# Binding a bacterial SMI1/KNR4 family protein

This site on a bacterial SMI1/KNR4 family protein mixes aromatic and aliphatic side chains with acidic groups and exposed backbone. A binder must cover the nonpolar surface while giving partners to the polar groups it shields from water. All structures and binding changes described here are a computational model's predictions, not observations.

Target sequence: MCKIKNKSSMELKQYLKTNCHWENRVIISPNELVAIYSKANYQPTSKLIDFLIYFYNQEFQFPKVDVHFNLKKTLNDNPHYLFYDQFCELLHVSDICPFGEYEHGYMVLLVDSKNNIYGVMDDYVEGFGNDYFKMLNQLYNR

Starting 75-residue minibinder: SRLQRIAAGLSPDQRDELFTGIWDALKQRLRDLGLELQDLKDAANPDQAAIASVEAQIKAVNRAMRSAWEVMKSF

The predicted pose of the binder on its target:
Amino acid sequence: MCKIKNKSSMELKQYLKTNCHWENRVIISPNELVAIYSKANYQPTSKLIDFLIYFYNQEFQFPKVDVHFNLKKTLNDNPHYLFYDQFCELLHVSDICPFGEYEHGYMVLLVDSKNNIYGVMDDYVEGFGNDYFKMLNQLYNR
Amino acid sequence: SRLQRIAAGLSPDQRDELFTGIWDALKQRLRDLGLELQDLKDAANPDQAAIASVEAQIKAVNRAMRSAWEVMKSF
């Protein structure tokens, strides 16, 4: 179960439930997610899997920005053979994994092997820390 | 820019459709160029001039996508 722990996160949880129809329920098995990523040649962290079992294929219209976790779409938009080395070089990391898109797909959400979360468009990078709900809250409060 | 002038004359829904269409077209071109690059690199005697040309085209498409993104954000 995903926990929301601070006052700003409580507002986000309410918004997700009332405006985005989010139910805070497991949507997909971890094994199914691992299989999807394996086909795409990406290696998800366990923390990423723990997030995606609740958010897989969900789309959210926040006040200023859209974000979605349509995973197969995101992986097809950012195939490993073309983007993996580019992402790793840009972020100076040894491993990277896409998991969502925002701003009409122009920004891709990435996580590294240490669970740092980034949004990337070409050579533009923004950091979201290492907490997926903090990332959602930052997008919600744009 | 021409893109900014075109977009400024559109409704919000029409702008969303425009920028989604641009994104789709540029992503498809990236996929096509990426497959071409793989084929060139996998050849028995790789043509380095062709590889460099395709790599330059990939960079140009990424810059075009960045430019479209910046115009979209201005609205």
């Amino acid at each position: 179960m995903c926990k929301i722990k601070n006052k700003s996160s409580m507002e986000l949880k309410q918004y997700l439930k009332t405006n985005c129809h989010w139910e805070n329920r497991v949507i997909i098995s971890p094994n199914e997610l691992v299989a999807i990523y394996s086909k795409a040649n990406y290696q998800p962290t366990s923390k990423l899997i723990d997030f995606l079992i609740y958010f897989y294929n969900q789309e959210f219209q926040f006040p200023k920005v859209d974000v979605h976790f349509n995973l197969k779409k995101t992986l097809n938009d950012n195939p490993h053979y073309l983007f993996y080395d580019q992402f790793c070089e840009l972020l100076h990391v040894s491993d990277i994994c896409p998991f969502g898109e925002y701003e009409h797909g122009y920004m891709v959400l990435l996580v590294d092997s240490k669970n740092n979360i980034y949004g990337v468009m070409d050579d533009y990078v923004e950091g979201f820390g290492n907490d997926y709900f903090k990332m959602l809250n930052q997008l919600y409060n744009r | 820019s021409r893109l900014q002038r075109i977009a400024a004359g559109l409704s919000p829904d029409q702008r969303d459709e425009l920028f989604t269409g641009i994104w789709d077209a540029l992503k498809q071109r990236l996929r096509d160029l990426g497959l071409e690059l793989q084929d060139l690199k996998d050849a028995a005697n790789p043509d380095q001039a062709a590889i460099a040309s395709v790599e330059a085209q990939i960079k140009a498409v990424n810059r075009a996508m960045r430019s479209a993104w910046e115009v979209m954000k201005s609205f």

Initially, binder helix 2 lays F19 and W23 against target Y106 and reaches target Y81 with L35 and Q38. Helix 3 meets Y106 through M65, A68, W69 and M72. Each trial alters the parent sequence, meaning the best design so far. Replacements come in pairs, so their individual effects can only be inferred.

## The Y106 loop and the L82 patch

Trial 1, L30→M with M72→I, is predicted to bind more weakly. Binder M30 settles against target L82 and F83, but I72 keeps only target H104, losing E103 and Y106. The extra contact on helix 2 may not repay the loss on helix 3.

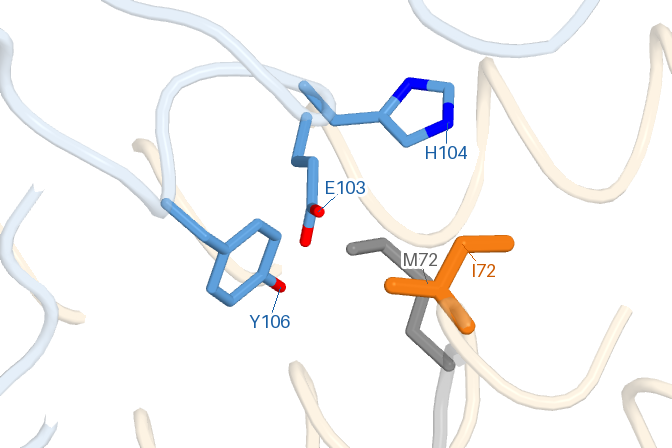
M72→I, with the old side chain gray, the new one orange, and target E103, H104 and Y106 blue. Only one of the repeated predictions is pictured each time, with dashes for its possible hydrogen bonds; the text counts only contacts that most of the models share.

In trial 2, I22→Y with L30→W is strongly disfavored by the calculation. Binder W30 also reaches target L82 and F83, while Y22 finds no stable partner. Binder W23 and K27 lose contacts with target D77, suggesting that the added bulk shifts helix 2.

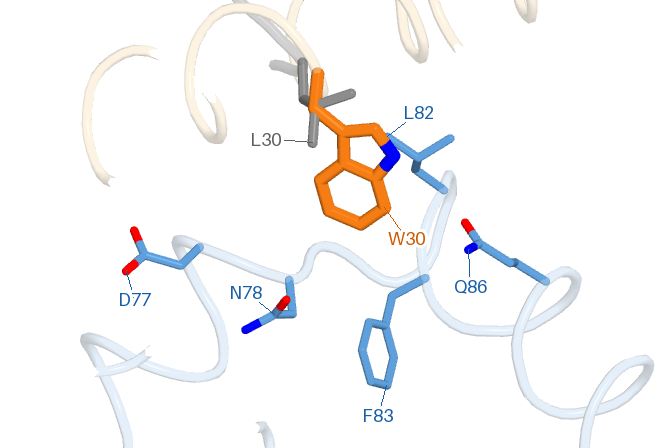
L30→W near target D77, L82 and F83.

Trial 3 combines F19→Y and G34→F and is predicted to bind much more weakly. In the parent sequence, F19 rests on target Y106 and G34 grazes target Y81 and L82. Either enlargement could crowd the interface, but the variant has no reliable placement to show this.

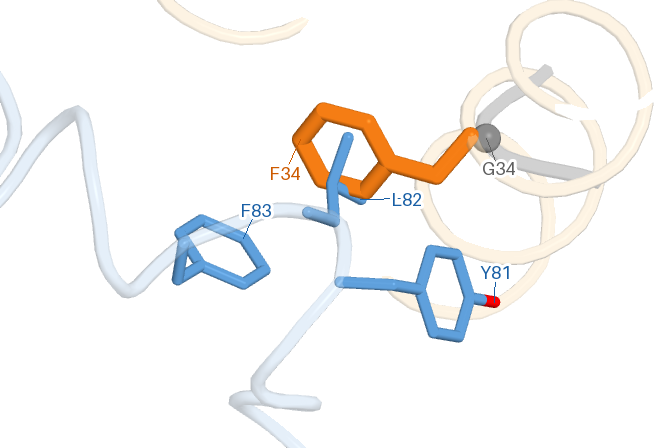
G34→F laid onto the earlier pose, with target Y81, L82 and F83.

Trial 4, D24→E with R31→K, is predicted to be beneficial. Binder R31 only skims the target, whereas K31 hydrogen-bonds to the backbone of target N76, lies against P79 and makes a backbone hydrogen bond with Y81. Lysine's smaller charged tip may fit better here. Neither acid at position 24 makes a lasting contact. Both replacements enter the parent sequence.

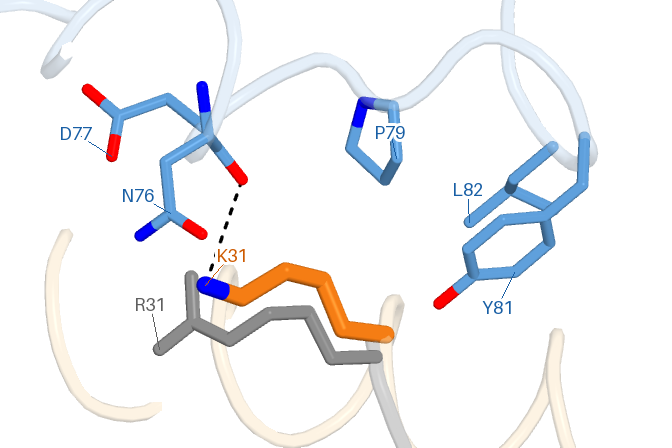
R31→K among target N76, P79 and Y81.

## The surfaces around M121 and N76

For trial 5, T20→E with W69→H, the prediction is much weaker binding. Binder T20 lies at the edge of target H104, while W69 hydrogen-bonds to target E103 and covers Y106, M121 and Y124. Histidine offers much less nonpolar surface, a plausible cost, although the variant's position is uncertain.

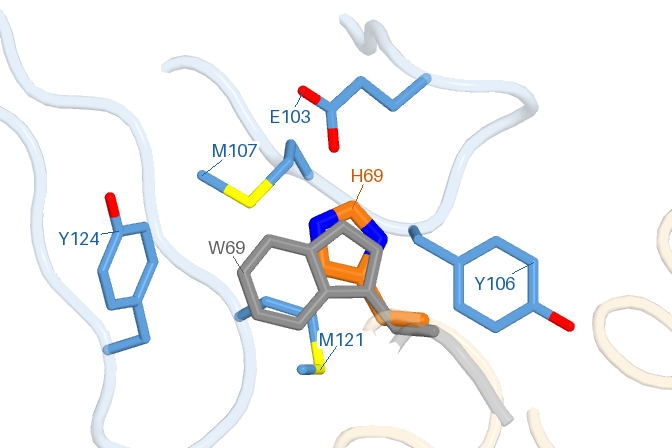
W69→H laid onto the earlier pose, with target E103, Y106, M121 and Y124.

The calculation strongly disfavors trial 6, N62→L with R66→M. Binder N62 sits near target D122, and R66 forms a salt bridge with target D123. No dependable complex emerges, but nonpolar groups would offer these carboxylates nothing in exchange for displaced water.

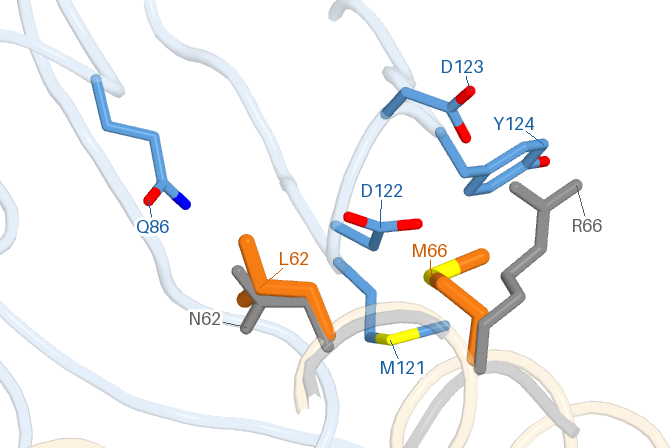
N62→L and R66→M laid onto the earlier pose, with target M121, D122 and D123.

Trial 7 pairs K31→L with R66→H and is predicted to be highly deleterious. Leucine cannot reproduce lysine's hydrogen bond to target N76, and the shorter, mostly uncharged histidine is a poor partner for target D123. These are chemical inferences, since the variant cannot be placed with confidence.

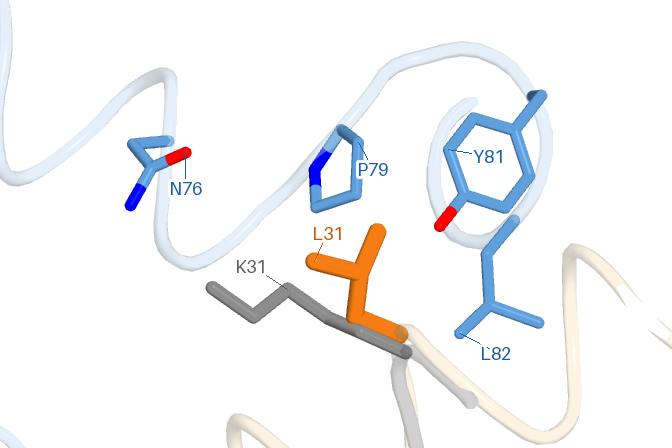
K31→L laid onto the earlier pose, with target N76, P79 and Y81.

## Either side of Y106

Trial 8, W23→S with Q38→L, is predicted to bind more tightly. Binder W23 covers target D77, G105 and Y106; the much smaller S23 still touches Y106 and hydrogen-bonds to the H104 backbone. Binder T20 gains a hydrogen bond to H104, while binder E24 and K27 form salt bridges with target K73 and E101, respectively. Removing the large ring may let these polar groups approach. L38, like the glutamine before it, rests on target Y81. Both replacements are kept.

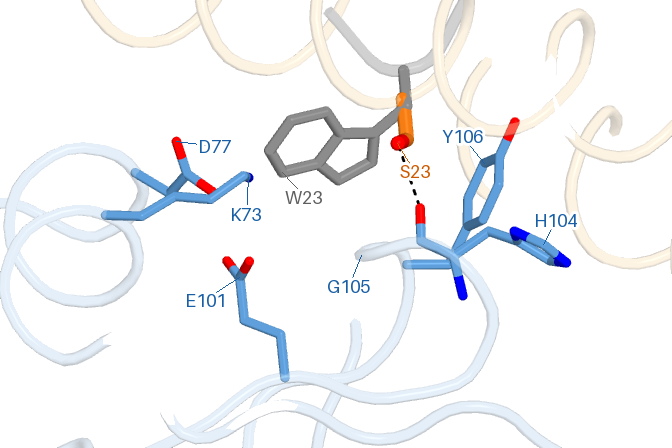
W23→S beside target D77, H104, G105 and Y106.

In trial 9, L38→F with M65→K is favored by the calculation. Binder F38 presents a ring to target Y81, and K65 touches target Y106 and M121, where M65 now reaches only Y106. Lysine's long hydrocarbon stem can serve as a packing surface. The gain comes despite loss of the salt bridge between binder R66 and target D123, and both replacements carry forward.

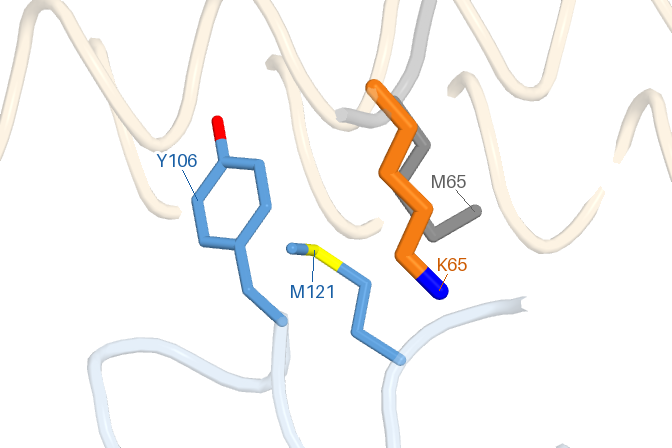
M65→K with target Y106 and M121.

Trial 10, S23→R with S67→E, is predicted to bind much more weakly. Binder R23 gains salt bridges to target D77 and E101, but loses the H104 backbone bond and approaches the positive target K73. E67, like S67, has no persistent partner. Bulk and repulsion may outweigh the new ion pairs.

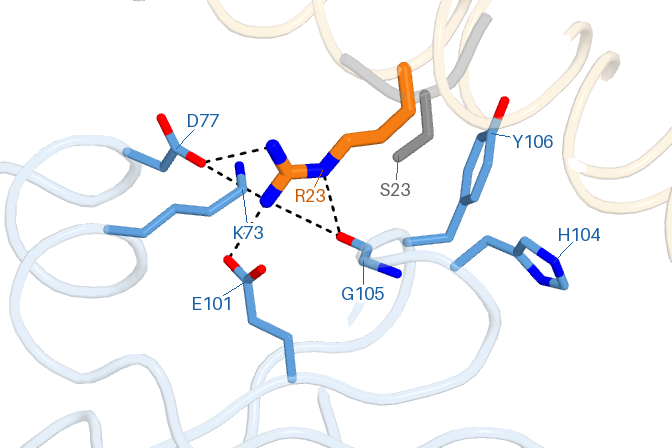
S23→R among target K73, D77, E101 and H104.

With K65→E and W69→Y, trial 11 is predicted to be strongly deleterious. The binder adopts a different pose, in which neither position holds onto the target. Both former residues cover target Y106 and M121, so the pair probably removes an anchor for helix 3.

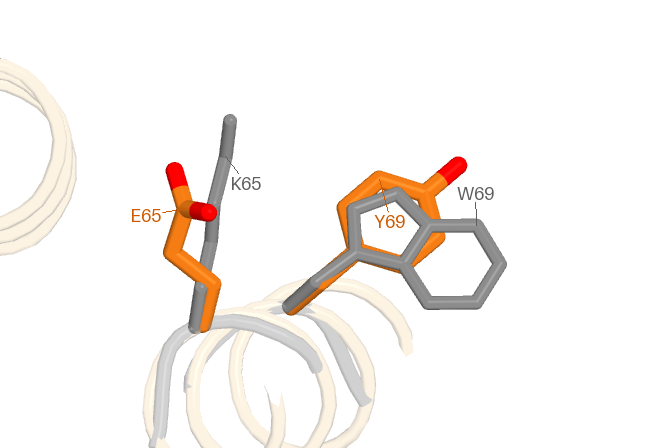
W69→Y and K65→E, with the old binder laid onto the new pose.

## The E103 and L82 edges

Trial 12 introduces G34→D and K73→E, which the calculation strongly disfavors. Binder D34 gains contact with target L82 and F83 and a hydrogen bond to Q86, but puts a charge beside nonpolar groups. At binder position 73, a salt bridge with target E103 becomes a meeting of two acids. Either could be costly.

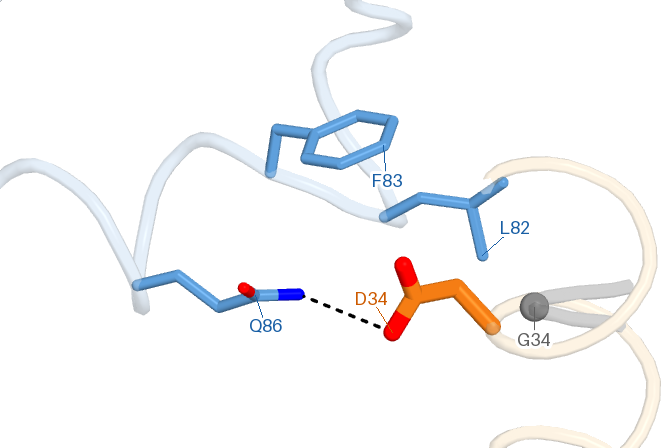
G34→D near target L82, F83 and Q86.

Weaker binding is predicted for trial 13, I22→L with M72→I. Binder position 22 remains marginal, and this time I72 retains target E103, H104 and Y106. However, binder W69 and S23 lose hydrogen bonds to target E103 and G105, respectively. Branching close to the backbone at position 72 may disturb the surrounding fit.

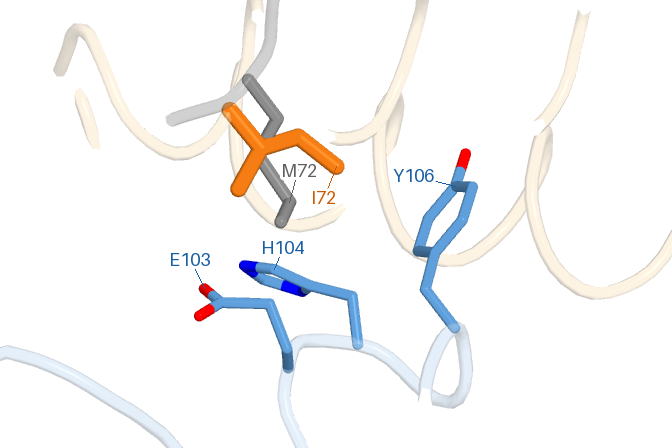
M72→I against target E103, H104 and Y106.

Trial 14, K65→Y with K73→H, is predicted to bind far more weakly. It exchanges a flexible chain against target Y106 and M121 for a rigid ring, and removes the lysine paired with target E103. Crowding and lost attraction are both possible, but the modelled arrangement is too uncertain to tell.

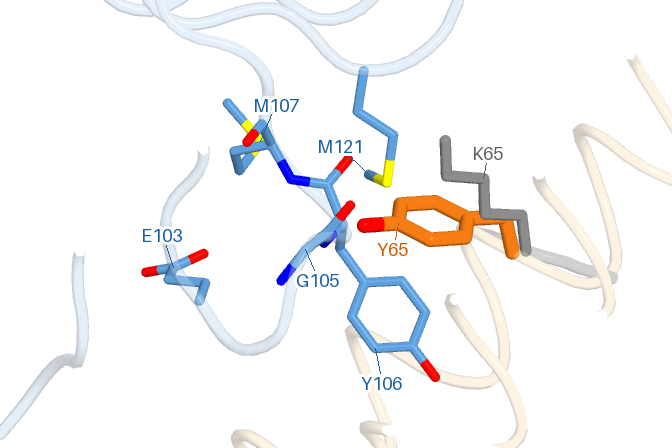
K65→Y laid onto the earlier pose, with target E103, Y106 and M121.

In trial 15, L35→Y with M72→S is predicted to be neutral. Binder S72 gives up most of methionine's contact with target E103, H104 and Y106. Meanwhile Y35 lies against target Y81 and L82, where leucine only brushes Y81. The effects may cancel, and the parent sequence stays unchanged.

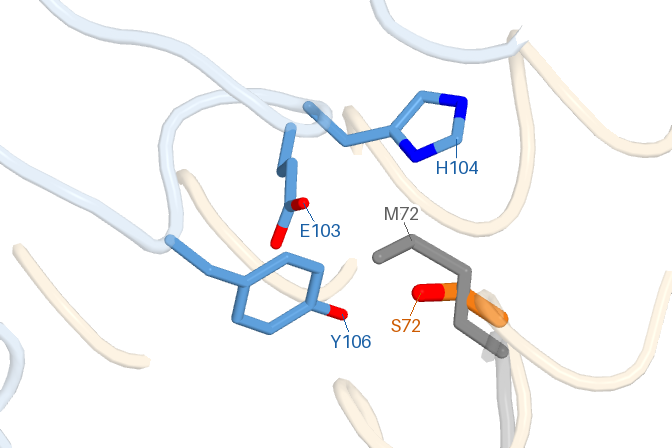
M72→S beside target E103, H104 and Y106.

## The polar surface around D77

Trial 16, S23→W with K31→R, is predicted to be highly deleterious. Binder R31 forms a salt bridge with target D77 but gives up lysine's contacts with N76 and P79. Binder positions 20 and 23 both lose hydrogen bonds to target H104. An added ion pair seems a poor substitute for this network.

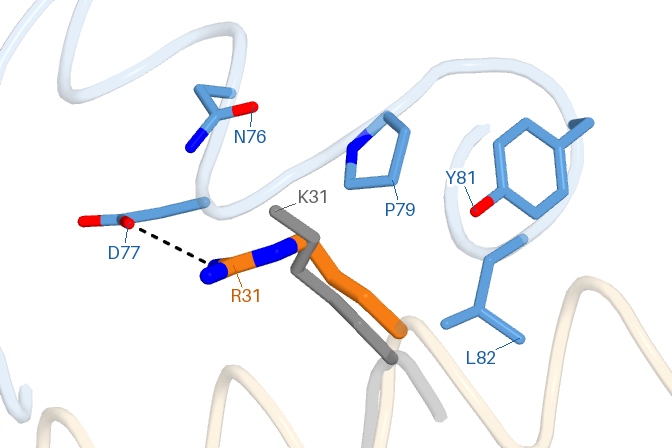
K31→R with target N76, D77 and P79.

Trial 17 combines S23→W with E24→D and is predicted to bind much more weakly. Binder W23 reaches target M121, but the same bonds to H104 disappear, and the shorter D24 loses the salt bridge to target K73. This again suggests that a small residue at position 23 lets its neighbors engage.

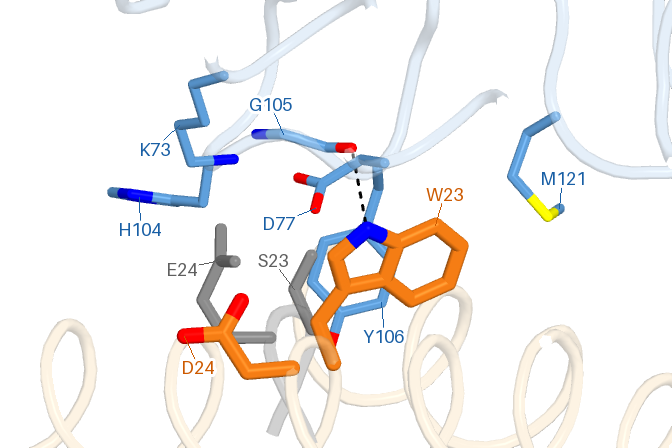
S23→W and E24→D near target K73, H104, Y106 and M121.

## The whole interface

The best design comes from trial 9 and is predicted to bind far more tightly than the start, with a confidently modelled interface. It carries W23→S, D24→E, R31→K, Q38→F and M65→K.

Final sequence: SRLQRIAAGLSPDQRDELFTGISEALKQRLKDLGLELFDLKDAANPDQAAIASVEAQIKAVNRAKRSAWEVMKSF

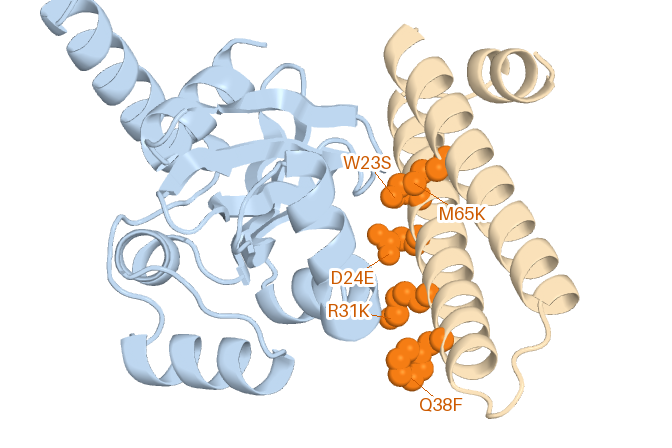
The final complex, with the target pale blue, the binder pale orange and side chains that differ from the start as orange spheres.

On binder helix 2, the predictions favor a small hydrogen-bonding residue at position 23, with T20 also engaging target H104. They favor long charged side chains at 24 and 27 for target K73, D77 and E101, lysine at 31 for the target N76 backbone, and an aromatic ring at 38 against target Y81.

On helix 3, they favor K65 and W69 over target Y106 and M121, polar residues at 62 and 66, and a positive residue at 73 facing target E103. Methionine suits position 72, although serine is tolerated alongside Y35.

The disfavored pairs suggest avoiding bulk at binder position 23, isoleucine at 72, smaller rings at 69, and enlargement at 30 or 34. Extra contacts, even salt bridges, often fail to improve predicted binding when existing interactions are lost with them.